# Designing a minibinder for a Clostridium 3H domain

A methionine lies among the strands of this target, a 3H domain-containing protein from Clostridium, offering a greasy spot to our 76-residue minibinder. Every structure and outcome here is computed rather than measured.

Target: MRAKGENIIATPDGYSLIEKNNRYRDVIVTKHSNEDLKREMEIIVKYGGIIEDVIISHSVYGEITGSIMVKNLNDLNKFLERYNSNDTIPLSMLTNGIHMHIISSIDKESMELIKKELKDEGFLI

Starting binder: QSRRRLRERFDWERVKRPLKQFLRAQIEQYEGMSERRKERLRNFLRRQFRKRIGLEDEDFDEIYREAEEEVRRERQ

Predicted starting complex, target first:
């Protein structure tokens, strides 16, 4: 099965589709204090992770946070400003619970690095 | 597109466990509340999981029931 000089055949349409859908996605669940939220999210973006969704539920005050698409430290800082400013209830009451994140990464290796560091920090459950 | 079904976006076998762990935590938070409030929680979470991550109602109900049973067993 040797075809000298033939590369992987890609049409413009096929090539475009491959590039569009190449991110590895996972769901993670974390538990930590409110002051650790920034560090948790920093770990994710440090390895090139994108935080696509954050889901937080509280029995009295909780709202599930929608799509946020945090890709870097600048996005993270903007998210944290909105998160902190929209709340008349102390964030410690909302974030002492468990968070669910949908995250994506370039590949499986990056995702495993994210998970390992989150686990080492005691955030991953 | 915008909201694809979970099974089309994720490896279901990998994501079922963390989803169930999240649900167990929510169920535990409501344990002492009325059945009406628990039902409102379940309906709220079902809608959000469908909307945000594409989990079908049948799959949500299955893992929610499993989580309820696990929480009950651990309390004995």
């Amino acid at each position: 099965m040797r075809a000298k000089g033939e590369n992987i055949i890609a049409t413009p349409d096929g090539y475009s589709l491959i590039e569009k859908n190449n991110r590895y996605r996972d769901v993670i669940v974390t538990k930590h204090s409110n002051e650790d939220l920034k560090r948790e999210m920093e770990i994710i973006v440090k390895y090139g992770g994108i935080i696509e969704d954050v889901i937080i539920s509280h029995s009295v005050y909780g709202e599930i946070t929608g799509s946020i698409m945090v890709k870097n430290l600048n996005d993270l800082n903007k998210f944290l400003e909105r998160y902190n400013s929209n709340d008349t209830i102390p964030l410690s009451m909302l974030t002492n619970g468990i968070h669910m994140h949908i995250i994506s990464s370039i590949d499986k290796e990056s995702m495993e690095l994210i998970k390992k560091e989150l686990k080492d920090e005691g955030f991953l459950i | 597109q915008s909201r694809r079904r979970l099974r089309e976006r994720f490896d279901w076998e990998r994501v079922k466990r963390p989803l169930k762990q999240f649900l167990r935590a929510q169920i535990e938070q409501y344990e002492g509340m009325s059945e009406r409030r628990k039902e409102r929680l379940r309906n709220f979470l079902r809608r959000q999981f469908r909307k945000r991550i594409g989990l079908e109602d049948e799959d949500f109900d299955e893992i929610y029931r499993e989580a309820e049973e696990e929480v009950r067993r651990e309390r004995q």

That methionine is the target's Met100, initially covered by the binder's Leu19, Phe22 and Phe49. Each design mutates the best design so far, beginning with this one.

## Design 1: A25G/L41V

Binder Ala25 rests on target Ile98, while binder Leu41 grazes target Ser57. Is binding predicted to drop with A25G/L41V?

Result: No, it stays about level, and we keep the starting binder.

Gly25 only brushes the target's Ile98, and Val41 its Ser57 and Glu63. These light contacts probably contribute little.

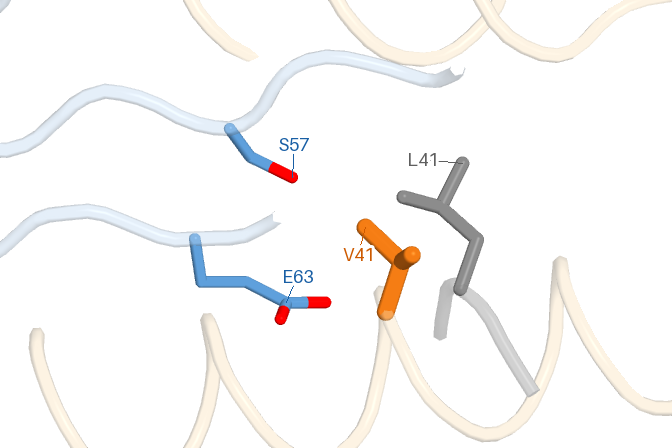
L41V beside target Ser57 and Glu63, with the old side chain gray, the new one orange and target residues blue. Throughout, dashed lines are the polar contacts of just the one model drawn; the text counts only contacts that most of the models share.

## Design 2: R9G/R14S

Binder Arg9 sits near the target's like-charged Arg25. Binder Arg14 hydrogen-bonds to target Tyr24 and forms salt bridges with Asp26 and Glu112, but lies close to Lys115. Does R9G/R14S at least match the best design so far?

Result: Yes, it is predicted to surpass it by far. Both mutations carry forward.

The binder's Gly9 and Glu8 now make backbone hydrogen bonds with target Arg25, while Ser14 barely reaches target Asp26. Less repulsion and a closer fit between loop and strand may outweigh the lost salt bridges.

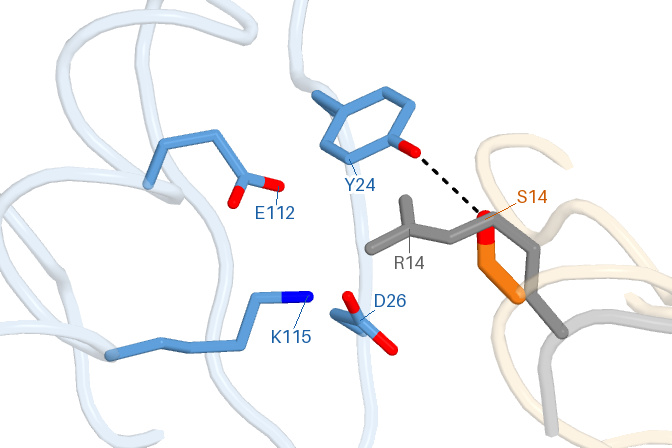
R14S with target Tyr24, Asp26, Glu112 and Lys115.

## Design 3: P18T/R52M

Binder Pro18 lies on target Val27. Binder Arg52 forms a salt bridge with target Asp53 and hydrogen-bonds to Thr65. Does P18T/R52M leave predicted affinity intact?

Result: No, it drops.

Thr18 touches the target's Val27 and Ile28, and Met52 its Asp53, Ile55 and Ile102. That packing may not repay the loss of arginine's polar bonds.

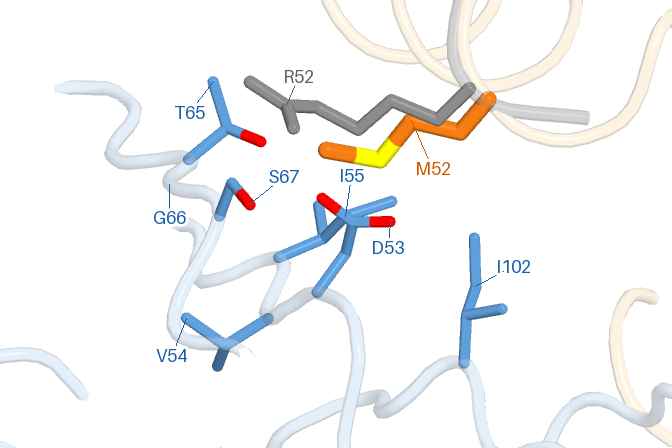
R52M with target Asp53, Ile55, Thr65 and Ile102.

## Design 4: P18A/Q29M

Binder Pro18 touches target Val27, and binder Gln29 hydrogen-bonds to the target backbone at Ser57 and Ser59. Would P18A/Q29M weaken predicted binding?

Result: Yes, it weakens.

Ala18 keeps its contact, but Met29 merely grazes target Asn96. Methionine cannot replace the amide's hydrogen bonds, a plausible cost.

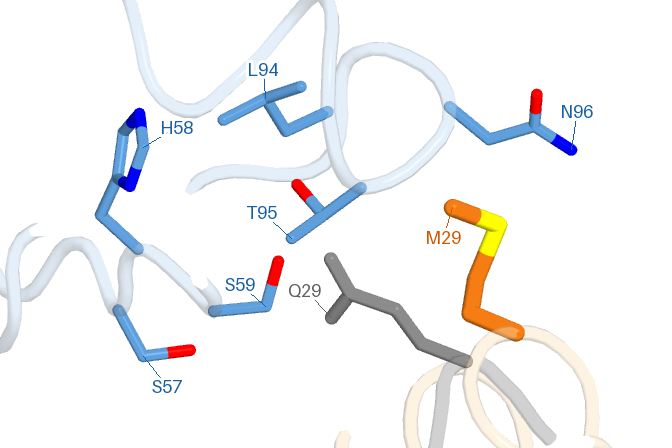
Q29M with target Ser57, His58, Ser59 and Asn96.

## Design 5: Q29R/Y30S

Binder Gln29 and Tyr30 both lie against target His58 and Ser59 and hydrogen-bond to Ser57. Is Q29R/Y30S predicted to be at least as good as the best design so far?

Result: No, it falls short.

Arg29 still bonds to target Ser57, but Ser30 makes no lasting contact. The missing aromatic ring is the likelier cause.

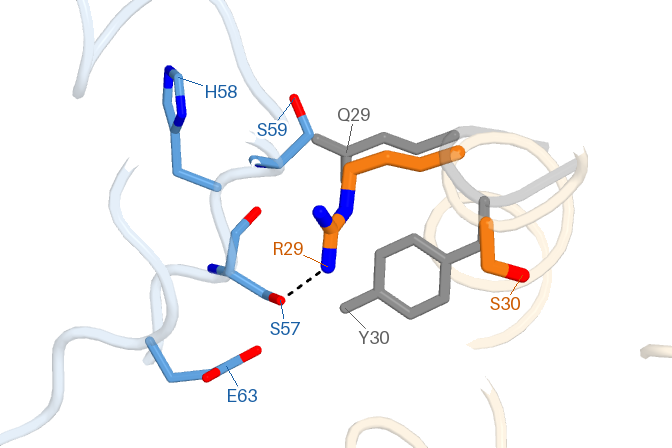
Q29R/Y30S with target Ser57, His58, Ser59 and Glu63.

## Design 6: R7Y/F44T

Binder Arg7 is near target Arg25, and binder Phe44 covers target Glu63 and Thr65. Does predicted affinity survive R7Y/F44T?

Result: No, it falls sharply.

Tyr7 leans on target Arg25, but binder Gly9 loses its backbone bond there, and Thr44 reaches only target Glu63. Either the disturbed loop or the smaller side chain could be responsible.

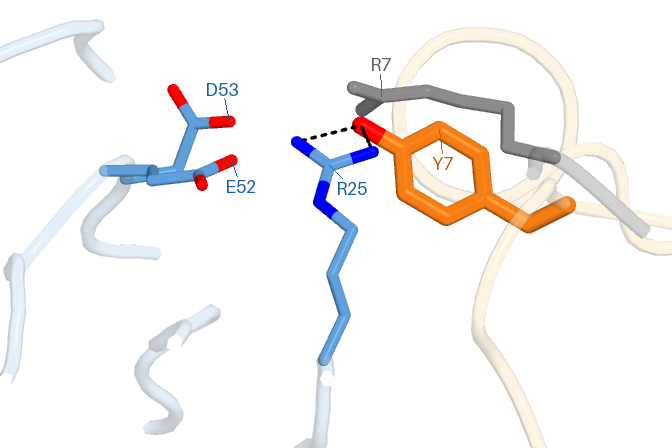
R7Y with target Arg25, Glu52 and Asp53.

## Design 7: D11E/Q29E/Q48A

Binder Asp11 skims target Arg25, Gln29 bonds to the target backbone at Ser57 and Ser59, and Gln48 rests on target Thr65. Suppose we introduce D11E/Q29E/Q48A: is binding predicted to drop?

Result: No, it rises, and all three mutations carry forward.

Glu11 forms a salt bridge with target Lys108, probably thanks to its longer reach. Glu29 hydrogen-bonds to target Ser59, and Ala48 settles on target Ile55. Any of these could contribute.

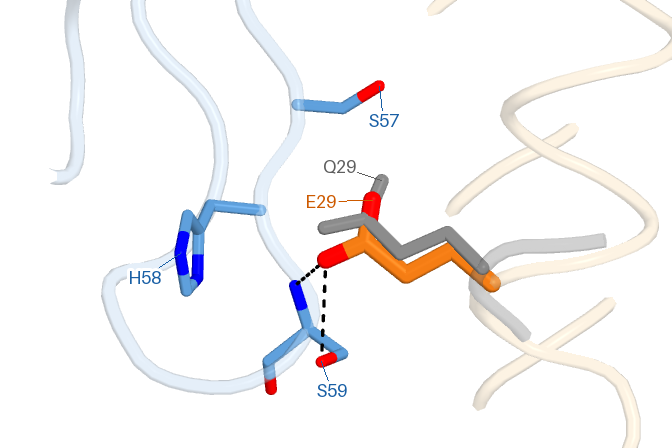
Q29E with target Ser57, His58 and Ser59.

## Design 8: E8P/Q26N

Binder Glu8 makes a backbone hydrogen bond with target Arg25, and binder Gln26 hydrogen-bonds to target Ser57. Can E8P/Q26N equal the best design so far?

Result: No, it is predicted to bind less well.

Pro8 keeps the backbone bond, but Asn26 has no stable partner, and binder Leu19 leaves target Val27 and Met100. A rigid proline may shift how the neighboring helix sits.

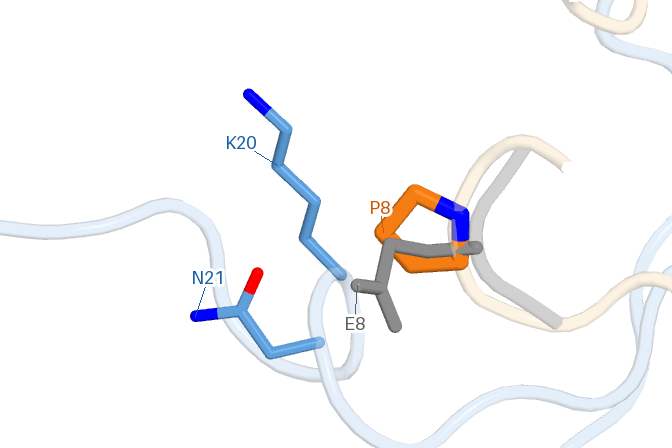
E8P with target Lys20 and Asn21.

## Design 9: Q26N/E31A

Binder Gln26 bonds to target Ser57, while binder Glu31 has no steady contact. Is predicted affinity preserved with Q26N/E31A?

Result: It actually increases, and both mutations carry forward.

This time Asn26 holds target Ser57. Ala31 stays clear of the target, yet binder Glu29 gains a salt bridge with target Lys31 and packs against Ile98, so the benefit may be indirect. Since Q26N also appears in design 8, its companion mutation seems to matter.

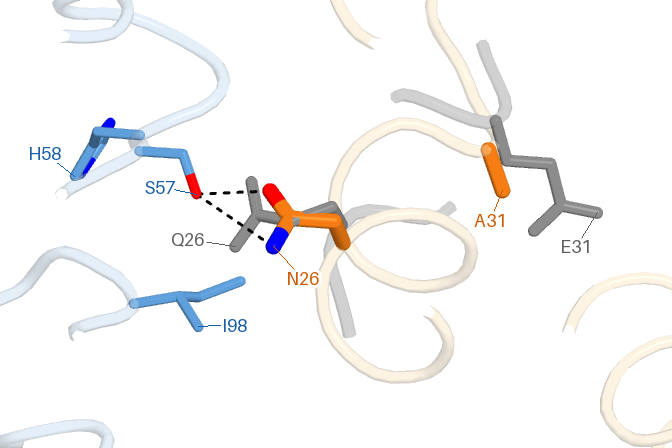
Q26N/E31A with target Ser57, His58 and Ile98.

## Design 10: A25R/Y30D

Binder Ala25 touches target Ile98. Binder Tyr30 now covers target His58, Ser59 and Glu63, hydrogen-bonding to Glu63 and the His58 backbone. Should we expect weaker binding from A25R/Y30D?

Result: Yes, predicted binding weakens.

Arg25 in the binder reaches target Ile98 and Ile125 but approaches the positive Lys31, while Asp30 loses tyrosine's contacts. Repulsion and lost packing may both count.

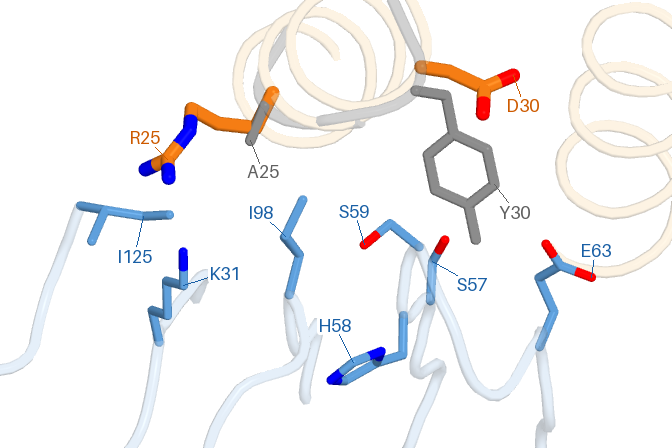
A25R/Y30D with target Lys31, His58, Ser59, Glu63, Ile98 and Ile125.

## Design 11: N26Y/R52E

Binder Asn26 bonds to target Ser57, and binder Arg52 to target Asp53 and Thr65. We need to match the best design so far: does N26Y/R52E clear that bar?

Result: No, it is predicted to fall far short.

No reliable pose emerges, so there are no contacts to read. Glu52 might repel target Asp53, and Tyr26 might be too bulky.

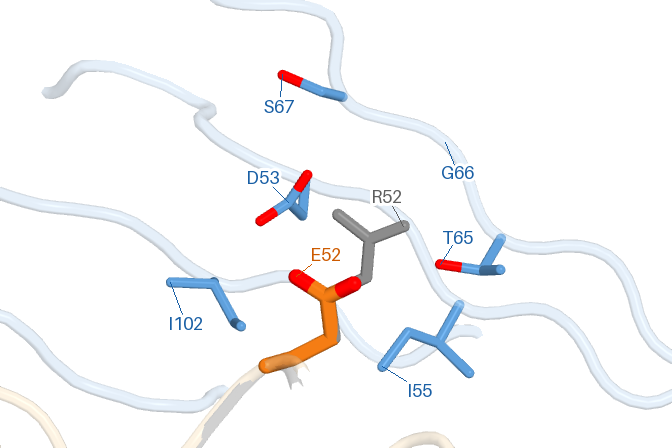
R52E with target Asp53, Ile55 and Thr65.

## Design 12: F10L/V15A/E29L

Binder Phe10 lies across target Arg25, Asp26 and Ile102, and Val15 grazes target Val27. Binder Glu29 bonds to target Lys31 and Ser59. Does F10L/V15A/E29L leave predicted affinity intact?

Result: No, it declines.

Leu10 trades target Ile102 for Val27, which Ala15 barely reaches. Leu29 keeps glutamate's packing without its polar bonds, and binder Glu11 loses target Lys108. The missing salt bridges may explain the decline.

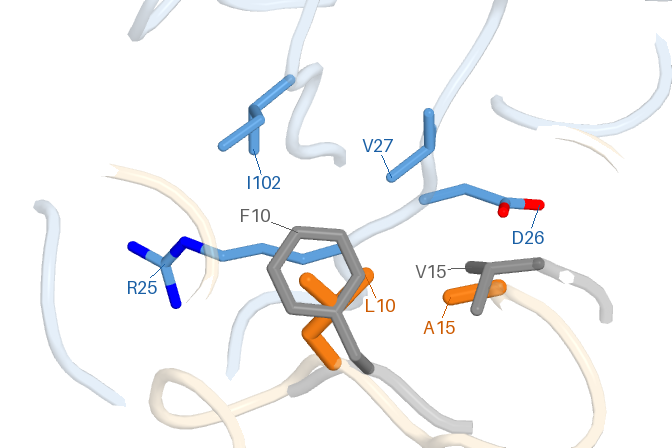
F10L/V15A with target Arg25, Asp26, Val27 and Ile102.

## Design 13: E11W/F22L/Y30K

Binder Glu11 pairs with target Lys108, Phe22 nestles among target Val29, Ile55, Ile98, His99 and Met100, and Tyr30 covers target His58, Ser59 and Glu63. Is binding predicted to drop with E11W/F22L/Y30K?

Result: Yes, steeply.

The model cannot place this binder with confidence. Removing a salt bridge and two aromatic rings together is probably too much.

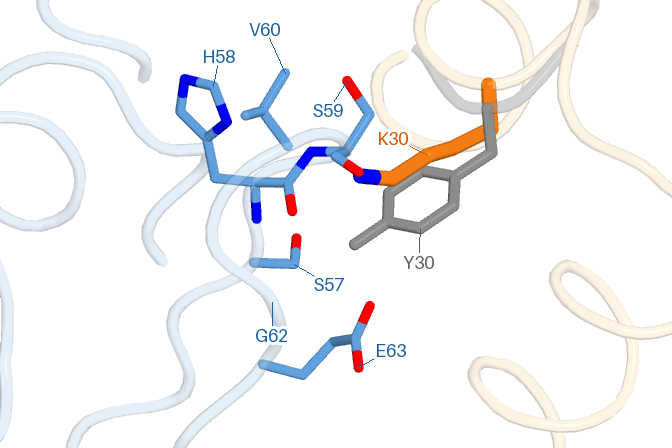
Y30K, laid onto the earlier design's pose, with target His58, Ser59 and Glu63.

## Design 14: A25V/F49N

Binder Ala25 meets target Ile98, and binder Phe49 presses on target Ile55 and Met100. Does A25V/F49N keep up with the best design so far?

Result: No, its predicted binding is weaker.

Val25 retains its contact, but Asn49 hardly reaches either partner. A small polar amide probably suits this greasy patch poorly.

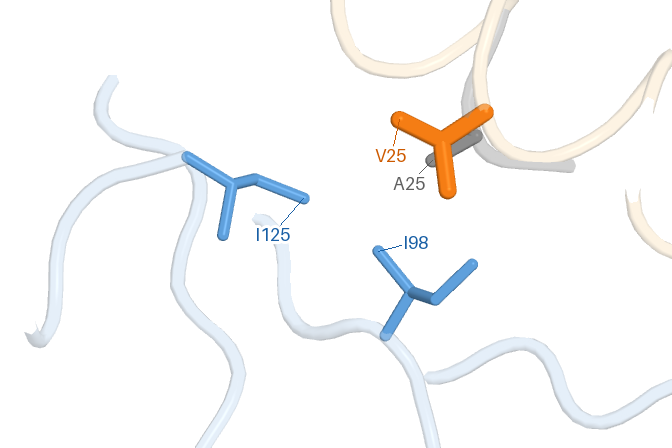
A25V with target Ile98 and Ile125.

## Design 15: Y30Q/F49A

Binder Tyr30 lies on target His58, Ser59 and Glu63, and Phe49 on target Ile55 and Met100. Does predicted affinity hold with Y30Q/F49A?

Result: No, it drops a long way.

Neither new residue makes steady contact, and binder Glu29 loses its bonds to target Lys31 and Ser59. Both rings may help seat their neighbors.

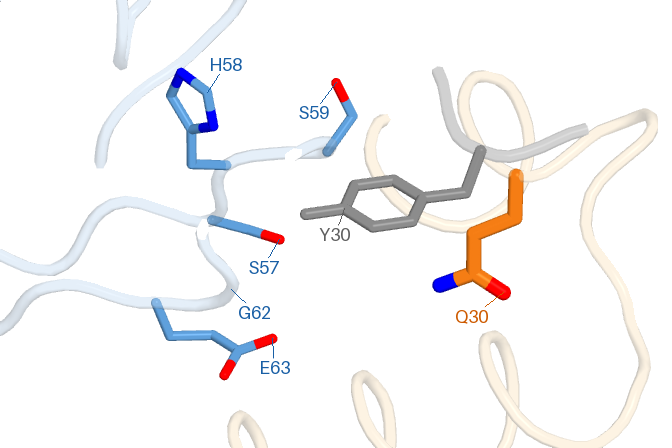
Y30Q with target Ser57, His58, Ser59 and Glu63.

## Design 16: F22K/Y30I/F44L

Binder Phe22 occupies the patch around target Met100, Tyr30 bonds to target His58 and Glu63, and Phe44 spans target Ile55, Glu63, Ile64 and Thr65. Would F22K/Y30I/F44L lower predicted binding?

Result: Yes, drastically.

No trustworthy pose is found. Burying a charged lysine among hydrophobic residues is likely costly, though two other rings disappear as well.

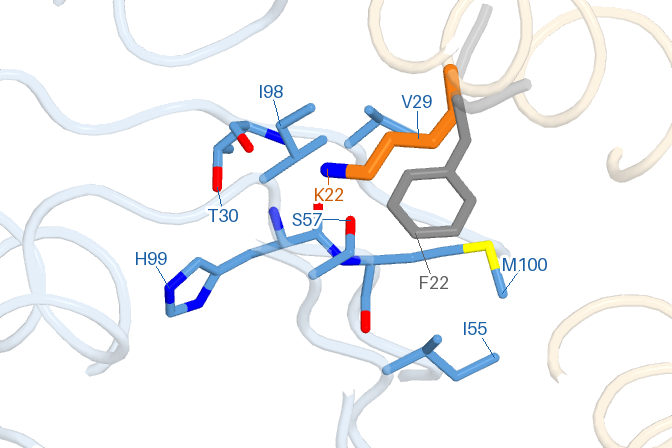
F22K, laid onto the earlier design's pose, with target Val29, Ile55, Ile98 and Met100.

## What this target wants

Design 9 is the overall best, carrying R9G/D11E/R14S/Q26N/Q29E/E31A/Q48A. It is predicted to bind far better than the starting binder, with a confidently modelled interface.

Final binder: QSRRRLREGFEWESVKRPLKQFLRANIEEYAGMSERRKERLRNFLRRAFRKRIGLEDEDFDEIYREAEEEVRRERQ

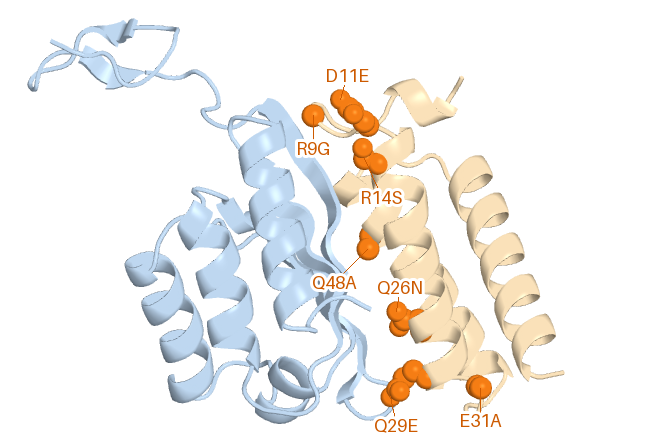
The final complex, with the target pale blue, the binder pale orange and side chains that differ from the start as orange spheres.

Mutations always came in groups, so the role of each position is an inference. The predictions favor a hydrophobic center, with binder Leu19, Phe22 and Phe49 over target Met100, and Phe44 and a small Ala48 beside target Ile55. They also favor tyrosine at binder position 30, which can both pack and hydrogen-bond around target His58 and Glu63.

Around that center, they favor matched polar partners: binder Glu11 for target Lys108, Glu29 for Lys31 and Ser59, Asn26 for Ser57, and Arg52 for Asp53. In the binder's early loop, they favor glycine at 9 and serine at 14, with Phe10 packed alongside the backbone bonds to target Arg25.

The predictions argue against shrinking the interface aromatics, putting charge into the Met100 patch, swapping polar bonds at binder positions 29 and 52 for grease, or adding like charges beside target Lys31 or Asp53.